Scientist: The target is peptide deformylase 1 from Xanthomonas campestris pv. campestris: MIREIIRMGDKRLLRVAPPVTNLGSDELHALVADMFETMDAARGVGLAAPQIAVDLQLMVFGFEASERYPEAPAVPRTALANVQIEPLSDEMENGWEGCLSIPGLRAVIPRHRVIRYSGFAPDGTPIEREAEGFHARVVQHEYDHLVGRLYPSRIENFDTFGFEDVLSYDL

The starting minibinder is: GIEEEVIRLVKEDGYSEIKFVKRHDLYAEDYKLIVFEFKAKDKDGEKVRLYIFVKVDLKTGEWTVIYAFAMNDKGARYIELKQ

The two are predicted to dock like this:
């Protein structure tokens, strides 16, 4: 089932989400299926549960190819519960970000270039990965939703913030 | 106008010594988004920069604060303005 994506201005985006406690359940699998369907229908590369008004440490992400980010390498299609992130170096990388909860807008956002992230698949299988570049960016973006943070709070240069169909700015 | 009312809301939330820095206007078809930047002091007297996001309905002129945060050298902190 496609869920409604709530937008910036909705306070449910600003909460710190509690952990998932029902790994392996039919309920969690159904929610994850809805999140993937919702993300795909919106042509997104990631979606966090708070964006569909579900207050849980849960995200989905991944794609083979993206119209929004045509030069981005493939990212494994993943559902991840109870997420933890650790930067693996001090290196930061600027890149374009948009958000399904902030439609039509984008900005240049600095993120850690290389991270380790961990959590659990819906069936309870542990996941731990090292990621870099755009893959790392997507996970960091979705993680922010789990702690109530939206990308405009990370903008360093507001000249990069604007409507994606009219904005002209070179990195 | 909107700037004066936003300053009033920010003062009511406990910020002081508010100084305008910059305004960014972004236009969509039916609304505009204004991002106000202010320098201010928080409740503890610490220097912060405020970012206040206002959505304006272009047909009616009605507006709301849809996002706000304070920034210092330790990071960003969400602000809930009582509109």
């Amino acid at each position: 089932m496609i869920r409604e994506i709530i937008r910036m201005g909705d306070k449910r985006l600003l909460r710190v989400a509690p952990p998932v406690t029902n790994l392996g359940s039919d309920e969690l699998h159904a929610l994850v299926a809805d999140m993937f369907e919702t993300m795909d229908a919106a042509r997104g590369v990631g979606l966090a549960a708070p964006q569909i008004a579900v207050d849980l440490q849960l995200m989905v992400f991944g794609f083979e190819a993206s119209e929004r980010y045509p030069e981005a390498p493939a990212v494994p299609r993943t559902a991840l519960a109870n997420v933890q992130i650790e930067p693996l170096s001090d290196e930061m990388e600027n890149g374009w970000e948009g958000c399904l909860s902030i439609p039509g807008l984008r900005a240049v956002i600095p993120r850690h270039r290389v991270i380790r992230y961990s959590g659990f698949a819906p069936d309870g299988t542990p996941i731990e990965r090292e990621a870099e570049g755009f893959h790392a960016r997507v996970v960091q973006h979705e993680y922010d939703h789990l702690v109530g943070r939206l990308y405009p709070s990370r903008i360093e240069n507001f000249d990069t913030f604007g409507f994606e169909d009219v904005l002209s700015y070179d990195l | 106008g909107i700037e004066e009312e936003v300053i009033r809301l920010v003062k009511e939330d406990g910020y002081s010594e508010i100084k305008f820095v910059k305004r960014h206007d972004l236009y969509a078809e039916d609304y505009k988004l204004i991002v106000f930047e202010f320098k201010a002091k928080d409740k503890d007297g610490e220097k912060v920069r405020l970012y206040i996001f206002v959505k304006v309905d272009l047909k009616t002129g009605e507006w709301t604060v849809i996002y706000a945060f304070a920034m210092n050298d330790k990071g960003a902190r969400y602000i809930e303005l009582k509109q």

Colleague: All the structures and binding outcomes we discuss are computed predictions, not measurements.

Scientist: What does the binder substitution F69H do?

Colleague: F69, on strand 4, rests against target P152 and S153. With histidine, computed binding goes down, so the start remains the incumbent. H69 keeps only S153, while binder L33 loses target F161 and binder Y67 loses its hydrogen bond to target L150. A smaller, more polar ring probably covers the proline less well.

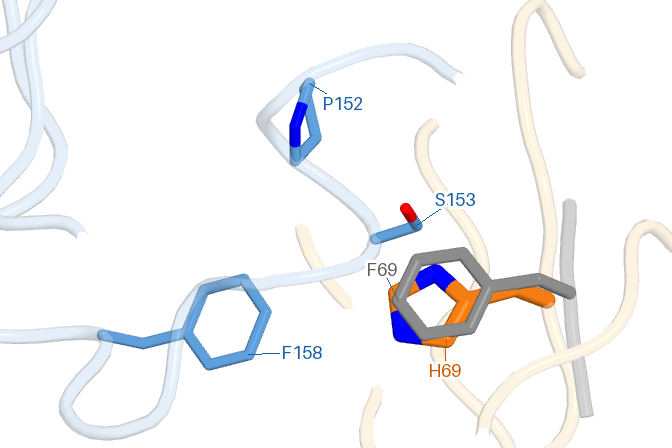
F69H beside target P152, S153 and F158, with the old side chain gray, the new orange and target residues blue. The close-ups each come from a single predicted structure, whose polar contacts are dashed; some don't hold up in repeat predictions, and the text doesn't count them.

Scientist: And Y78N, on strand 5?

Colleague: Y78 leans on target L14. Computed binding goes up, making this variant the incumbent. N78 hydrogen-bonds to the backbone of target G148, which seems to outweigh losing the salt bridge between binder E80 and target K11.

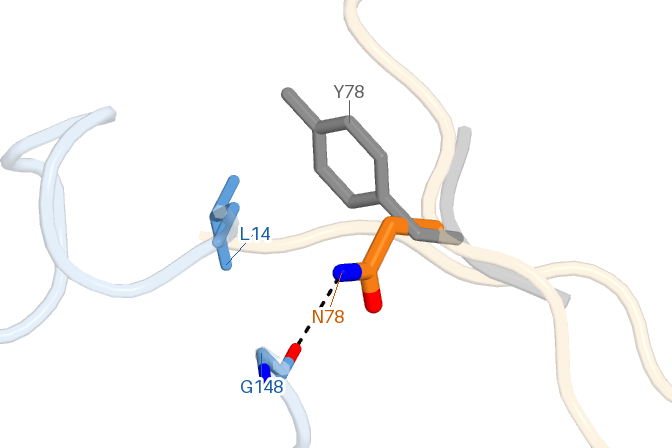
Y78N with target L14 and G148.

Scientist: What about Y31M/I66L/Y67E?

Colleague: Y31 touches target F163. I66 meets target M8 and shares a backbone hydrogen bond with G9. Y67 sits among target M8, L14, L150, P152 and S153, hydrogen-bonding to L150's backbone. Computed binding drops sharply, and the incumbent stays. No reliable pose emerges. A charge in Y67's largely nonpolar pocket is a plausible cause, but the three effects cannot be separated.

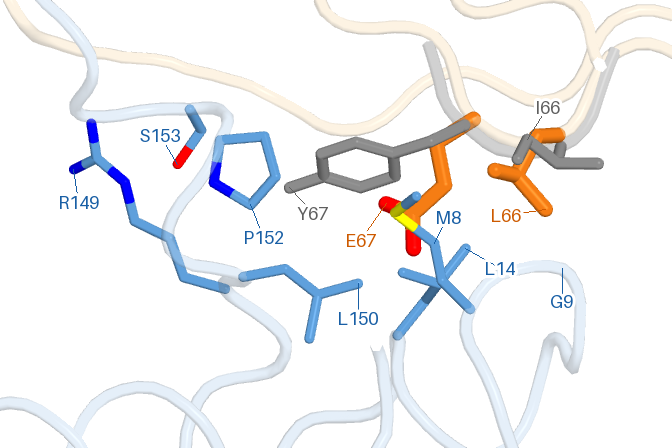
Y67E and I66L laid onto the earlier pose, with target M8, G9, L14, R149, L150, P152 and S153.

Scientist: How does A28L fare?

Colleague: This loop alanine touches target F163. Computed binding goes far down, so alanine stays. Leucine reaches target L105 and F163, but binder L26 and Y31 lose F163, and binder V35 loses target F161. The extra bulk apparently displaces its neighbours.

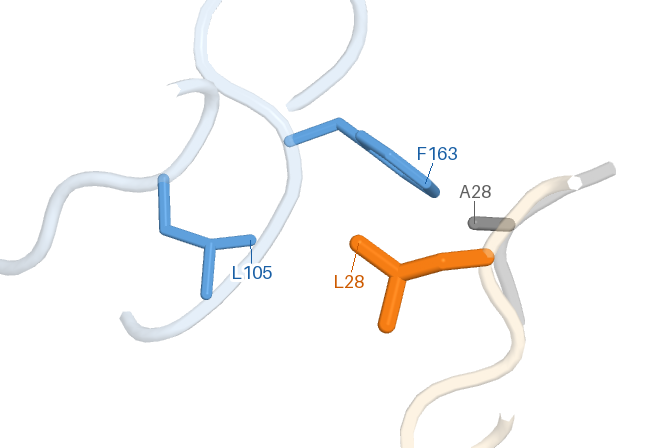
A28L with target L105 and F163.

Scientist: What happens with F69Q?

Colleague: The incumbent's F69 covers target P152 and S153. There is a large fall in computed binding, and glutamine is dropped. It touches S153 and hydrogen-bonds to its backbone, but leaves P152, and binder Y67's bond to target L150 disappears. The polar contact seems a poor trade for the ring.

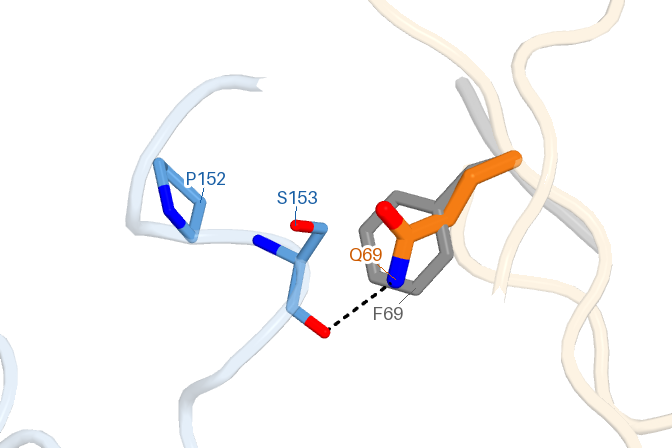
F69Q with target P152 and S153.

Scientist: And I66G, also on strand 4?

Colleague: I66 lies against target M8 and pairs backbones with G9. Computed binding plunges, so isoleucine is kept. The variant has no dependable pose. Glycine removes the side chain and may loosen the strand that presents the backbone bond.

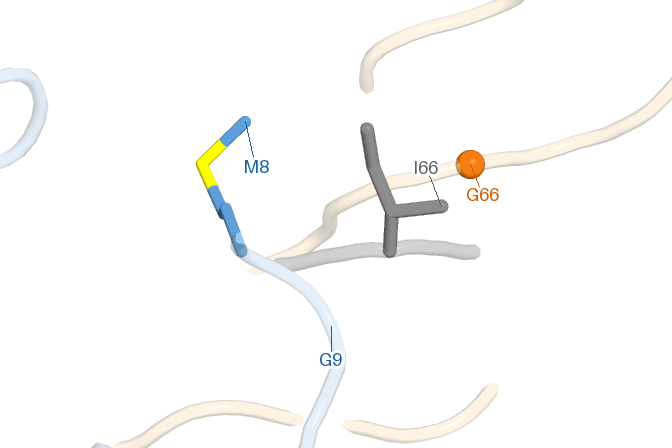
I66G with target M8 and G9.

Scientist: What does F69S give?

Colleague: It replaces the ring over target P152 and S153. Computed binding goes down steeply, leaving the incumbent in place. Serine only grazes S153 and is probably too small to cover this patch.

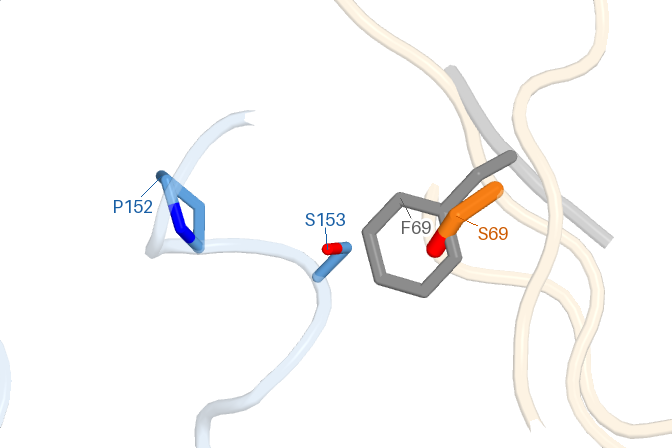
F69S with target P152 and S153.

Scientist: How about Y67W?

Colleague: Y67 contacts target M8, L14, L150, P152 and S153, with a hydrogen bond to L150's backbone. Computed binding goes down, and tyrosine stays. Tryptophan keeps those neighbours but not the bond. Binder I66 also loses its bond to target G9, and binder V35 and F53 lose target F161 and F158, respectively. These losses apparently outweigh binder N78 reaching target L14 and binder E80 regaining its salt bridge.

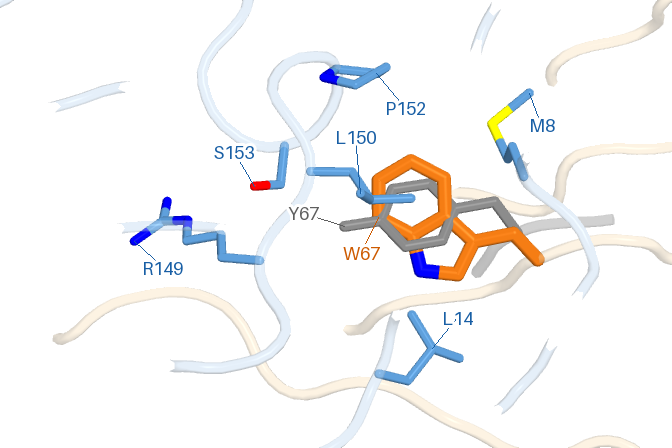
Y67W with target M8, L14, R149, L150, P152 and S153.

Scientist: And F53D, on strand 3?

Colleague: F53 nestles against target P152, F158 and F161. Computed binding falls heavily, so the variant is set aside. Its pose is uncertain, but burying a carboxylate among nonpolar rings would likely be costly.

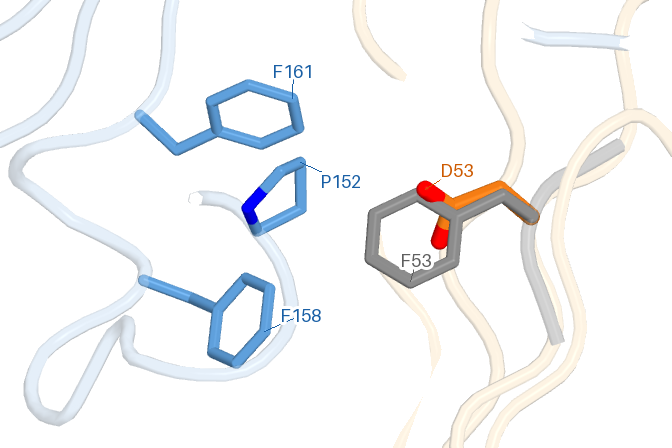
F53D laid onto the earlier pose, with target P152, F158 and F161.

Scientist: What comes of L33W, on strand 2?

Colleague: L33 touches target F161. Computed binding declines, and the incumbent holds. Tryptophan keeps F161 and adds target M8 and L105, so the contacts alone don't explain the decline.

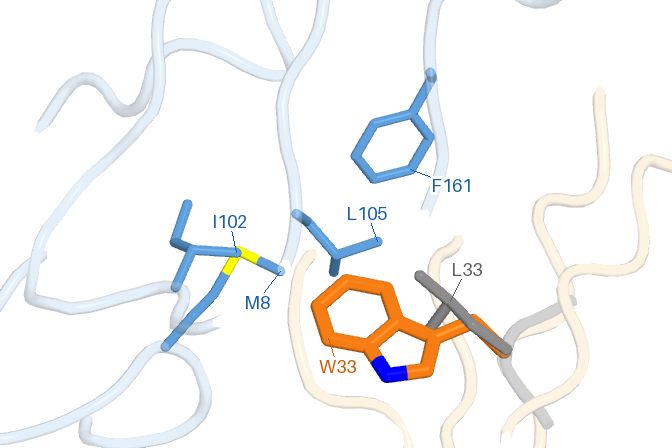
L33W with target M8, I102, L105 and F161.

Scientist: And H24L, on strand 1?

Colleague: In the incumbent, H24 hydrogen-bonds to the backbone of target F158. Computed binding is about level, so histidine stays. Leucine merely brushes target F158 and F161, suggesting that the bond contributes little.

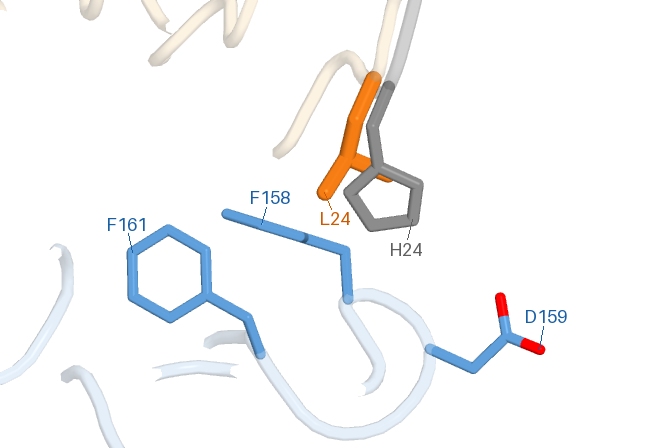
H24L with target F158, D159 and F161.

Scientist: What does I66S do?

Colleague: I66 supplies the contact with target M8 and the backbone bond to G9. Computed binding goes down a long way, and serine is not kept. The binder shifts, placing S66 against target F158. A small polar residue may be unable to hold the strand in position.

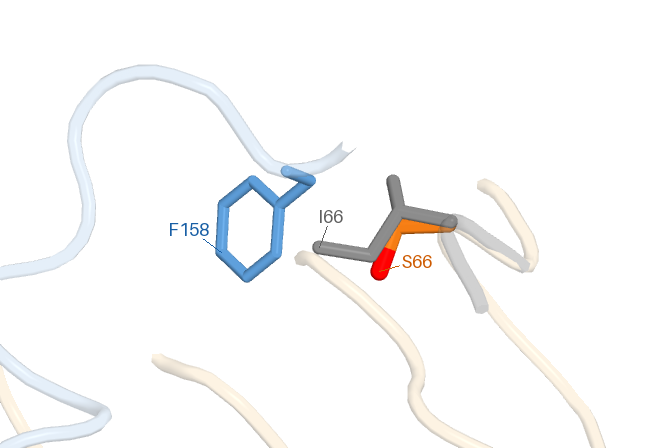
I66S with target F158, the old binder laid onto the new pose.

Scientist: How does F69M compare?

Colleague: Again, the ring against target P152 and S153 is replaced. Computed binding sinks far below the incumbent's, so F69 remains. Methionine touches both residues, but binder Y67 loses its bond to target L150. Hydrophobicity alone seems insufficient, and a flat, rigid ring may be what fits.

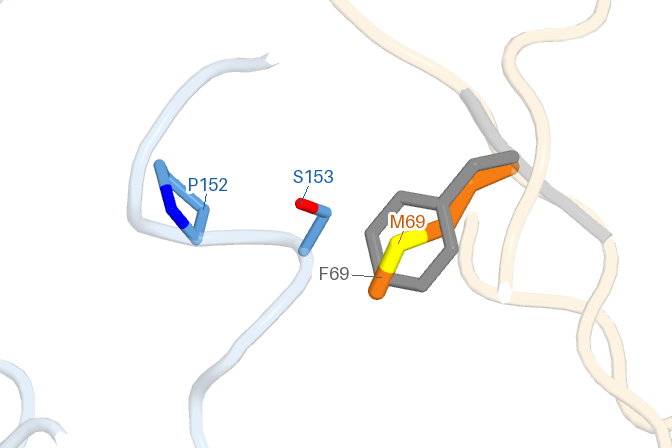
F69M with target P152 and S153.

Scientist: And L33I?

Colleague: L33 rests on target F161. Computed binding rises, and L33I joins Y78N in the incumbent. Isoleucine only skims target L105 and F163, so contacts don't account for the gain. Its beta-branched shape may suit the strand better than leucine or tryptophan does.

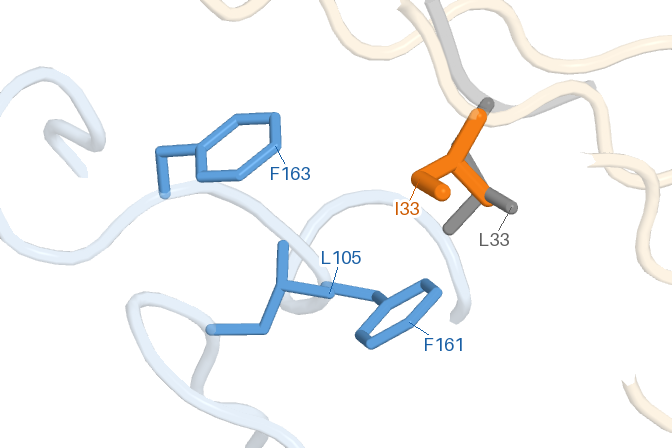
L33I with target L105, F161 and F163.

Scientist: What about I66N?

Colleague: I66 now lies against both target M8 and G9, retaining the backbone bond. A steep drop in computed binding leaves the incumbent unchanged. Asparagine scarcely reaches either residue. As with glycine and serine, the likely problem is losing a nonpolar, strand-favoring side chain.

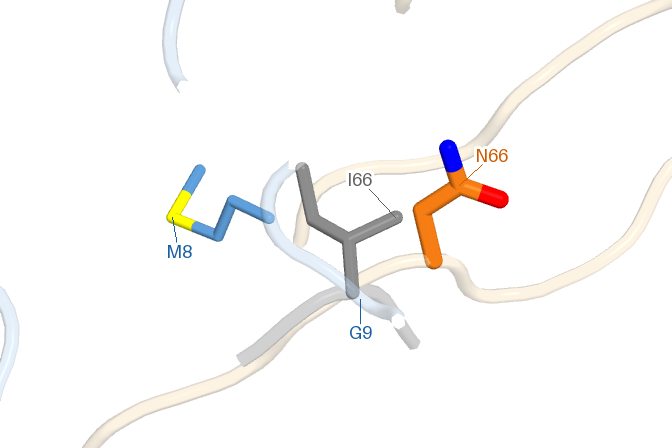
I66N with target M8 and G9.

Scientist: What happens with H24R/M71K/E80G?

Colleague: Here H24 rests against target F158, M71 grazes target R149 and S153, and E80 lightly touches target K11 and L14. Computed binding goes up, and all three enter the incumbent. R24 keeps the F158 contact, K71 hydrogen-bonds to the backbone of target I155, and G80 has no lasting target contact. The new bond may help, but no substitution can be credited alone.

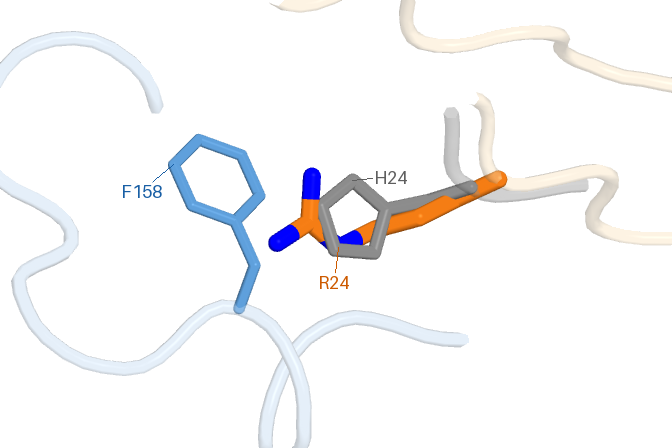
H24R with target F158.

Scientist: And R24K?

Colleague: R24 lies along target F158. Computed binding hardly moves, so arginine stays. Lysine hydrogen-bonds to the backbones of target F158 and F161. Taken with H24L, this suggests a tolerant position where hydrogen bonds add little.

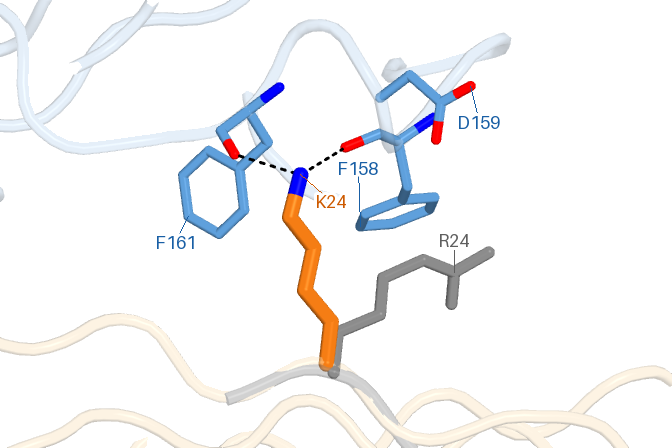
R24K with target F158, D159 and F161.

Scientist: Which variant ranks best overall?

Colleague: H24R/L33I/M71K/Y78N/E80G, with computed binding far above the start's and a confidently predicted interface. Its sequence is: GIEEEVIRLVKEDGYSEIKFVKRRDLYAEDYKIIVFEFKAKDKDGEKVRLYIFVKVDLKTGEWTVIYAFAKNDKGARNIGLKQ

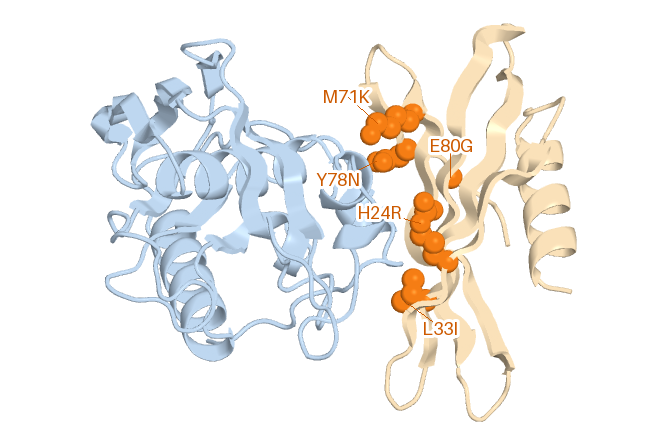
The final complex, with the target pale blue, the binder pale orange and side chains that differ from the start as orange spheres.

Scientist: So what does this target want from a binder?

Colleague: The predictions favor a sheet with a nonpolar, aromatic face, carried by binder positions 53, 66, 67 and 69. Phenylalanine suits 53, against target P152, F158 and F161. Isoleucine suits 66, covering target M8 while its backbone pairs with G9. Tyrosine at 67 combines a ring with a hydrogen bond to target L150. At 69, phenylalanine over target P152 and S153 outranks histidine, glutamine, serine and methionine.

Around that core, they favor a small residue at binder 28, leaving room for binder L26 and Y31 beside target F163, and isoleucine at binder 33. Asparagine at binder 78 reaches the target's backbone, as does lysine at 71, though the lysine's benefit is not isolated. Binder position 24 accepts several side chains.

The predictions argue against charged, small or more polar replacements in the core, and against added bulk at 28, 33 or 67, even when it touches more of the target.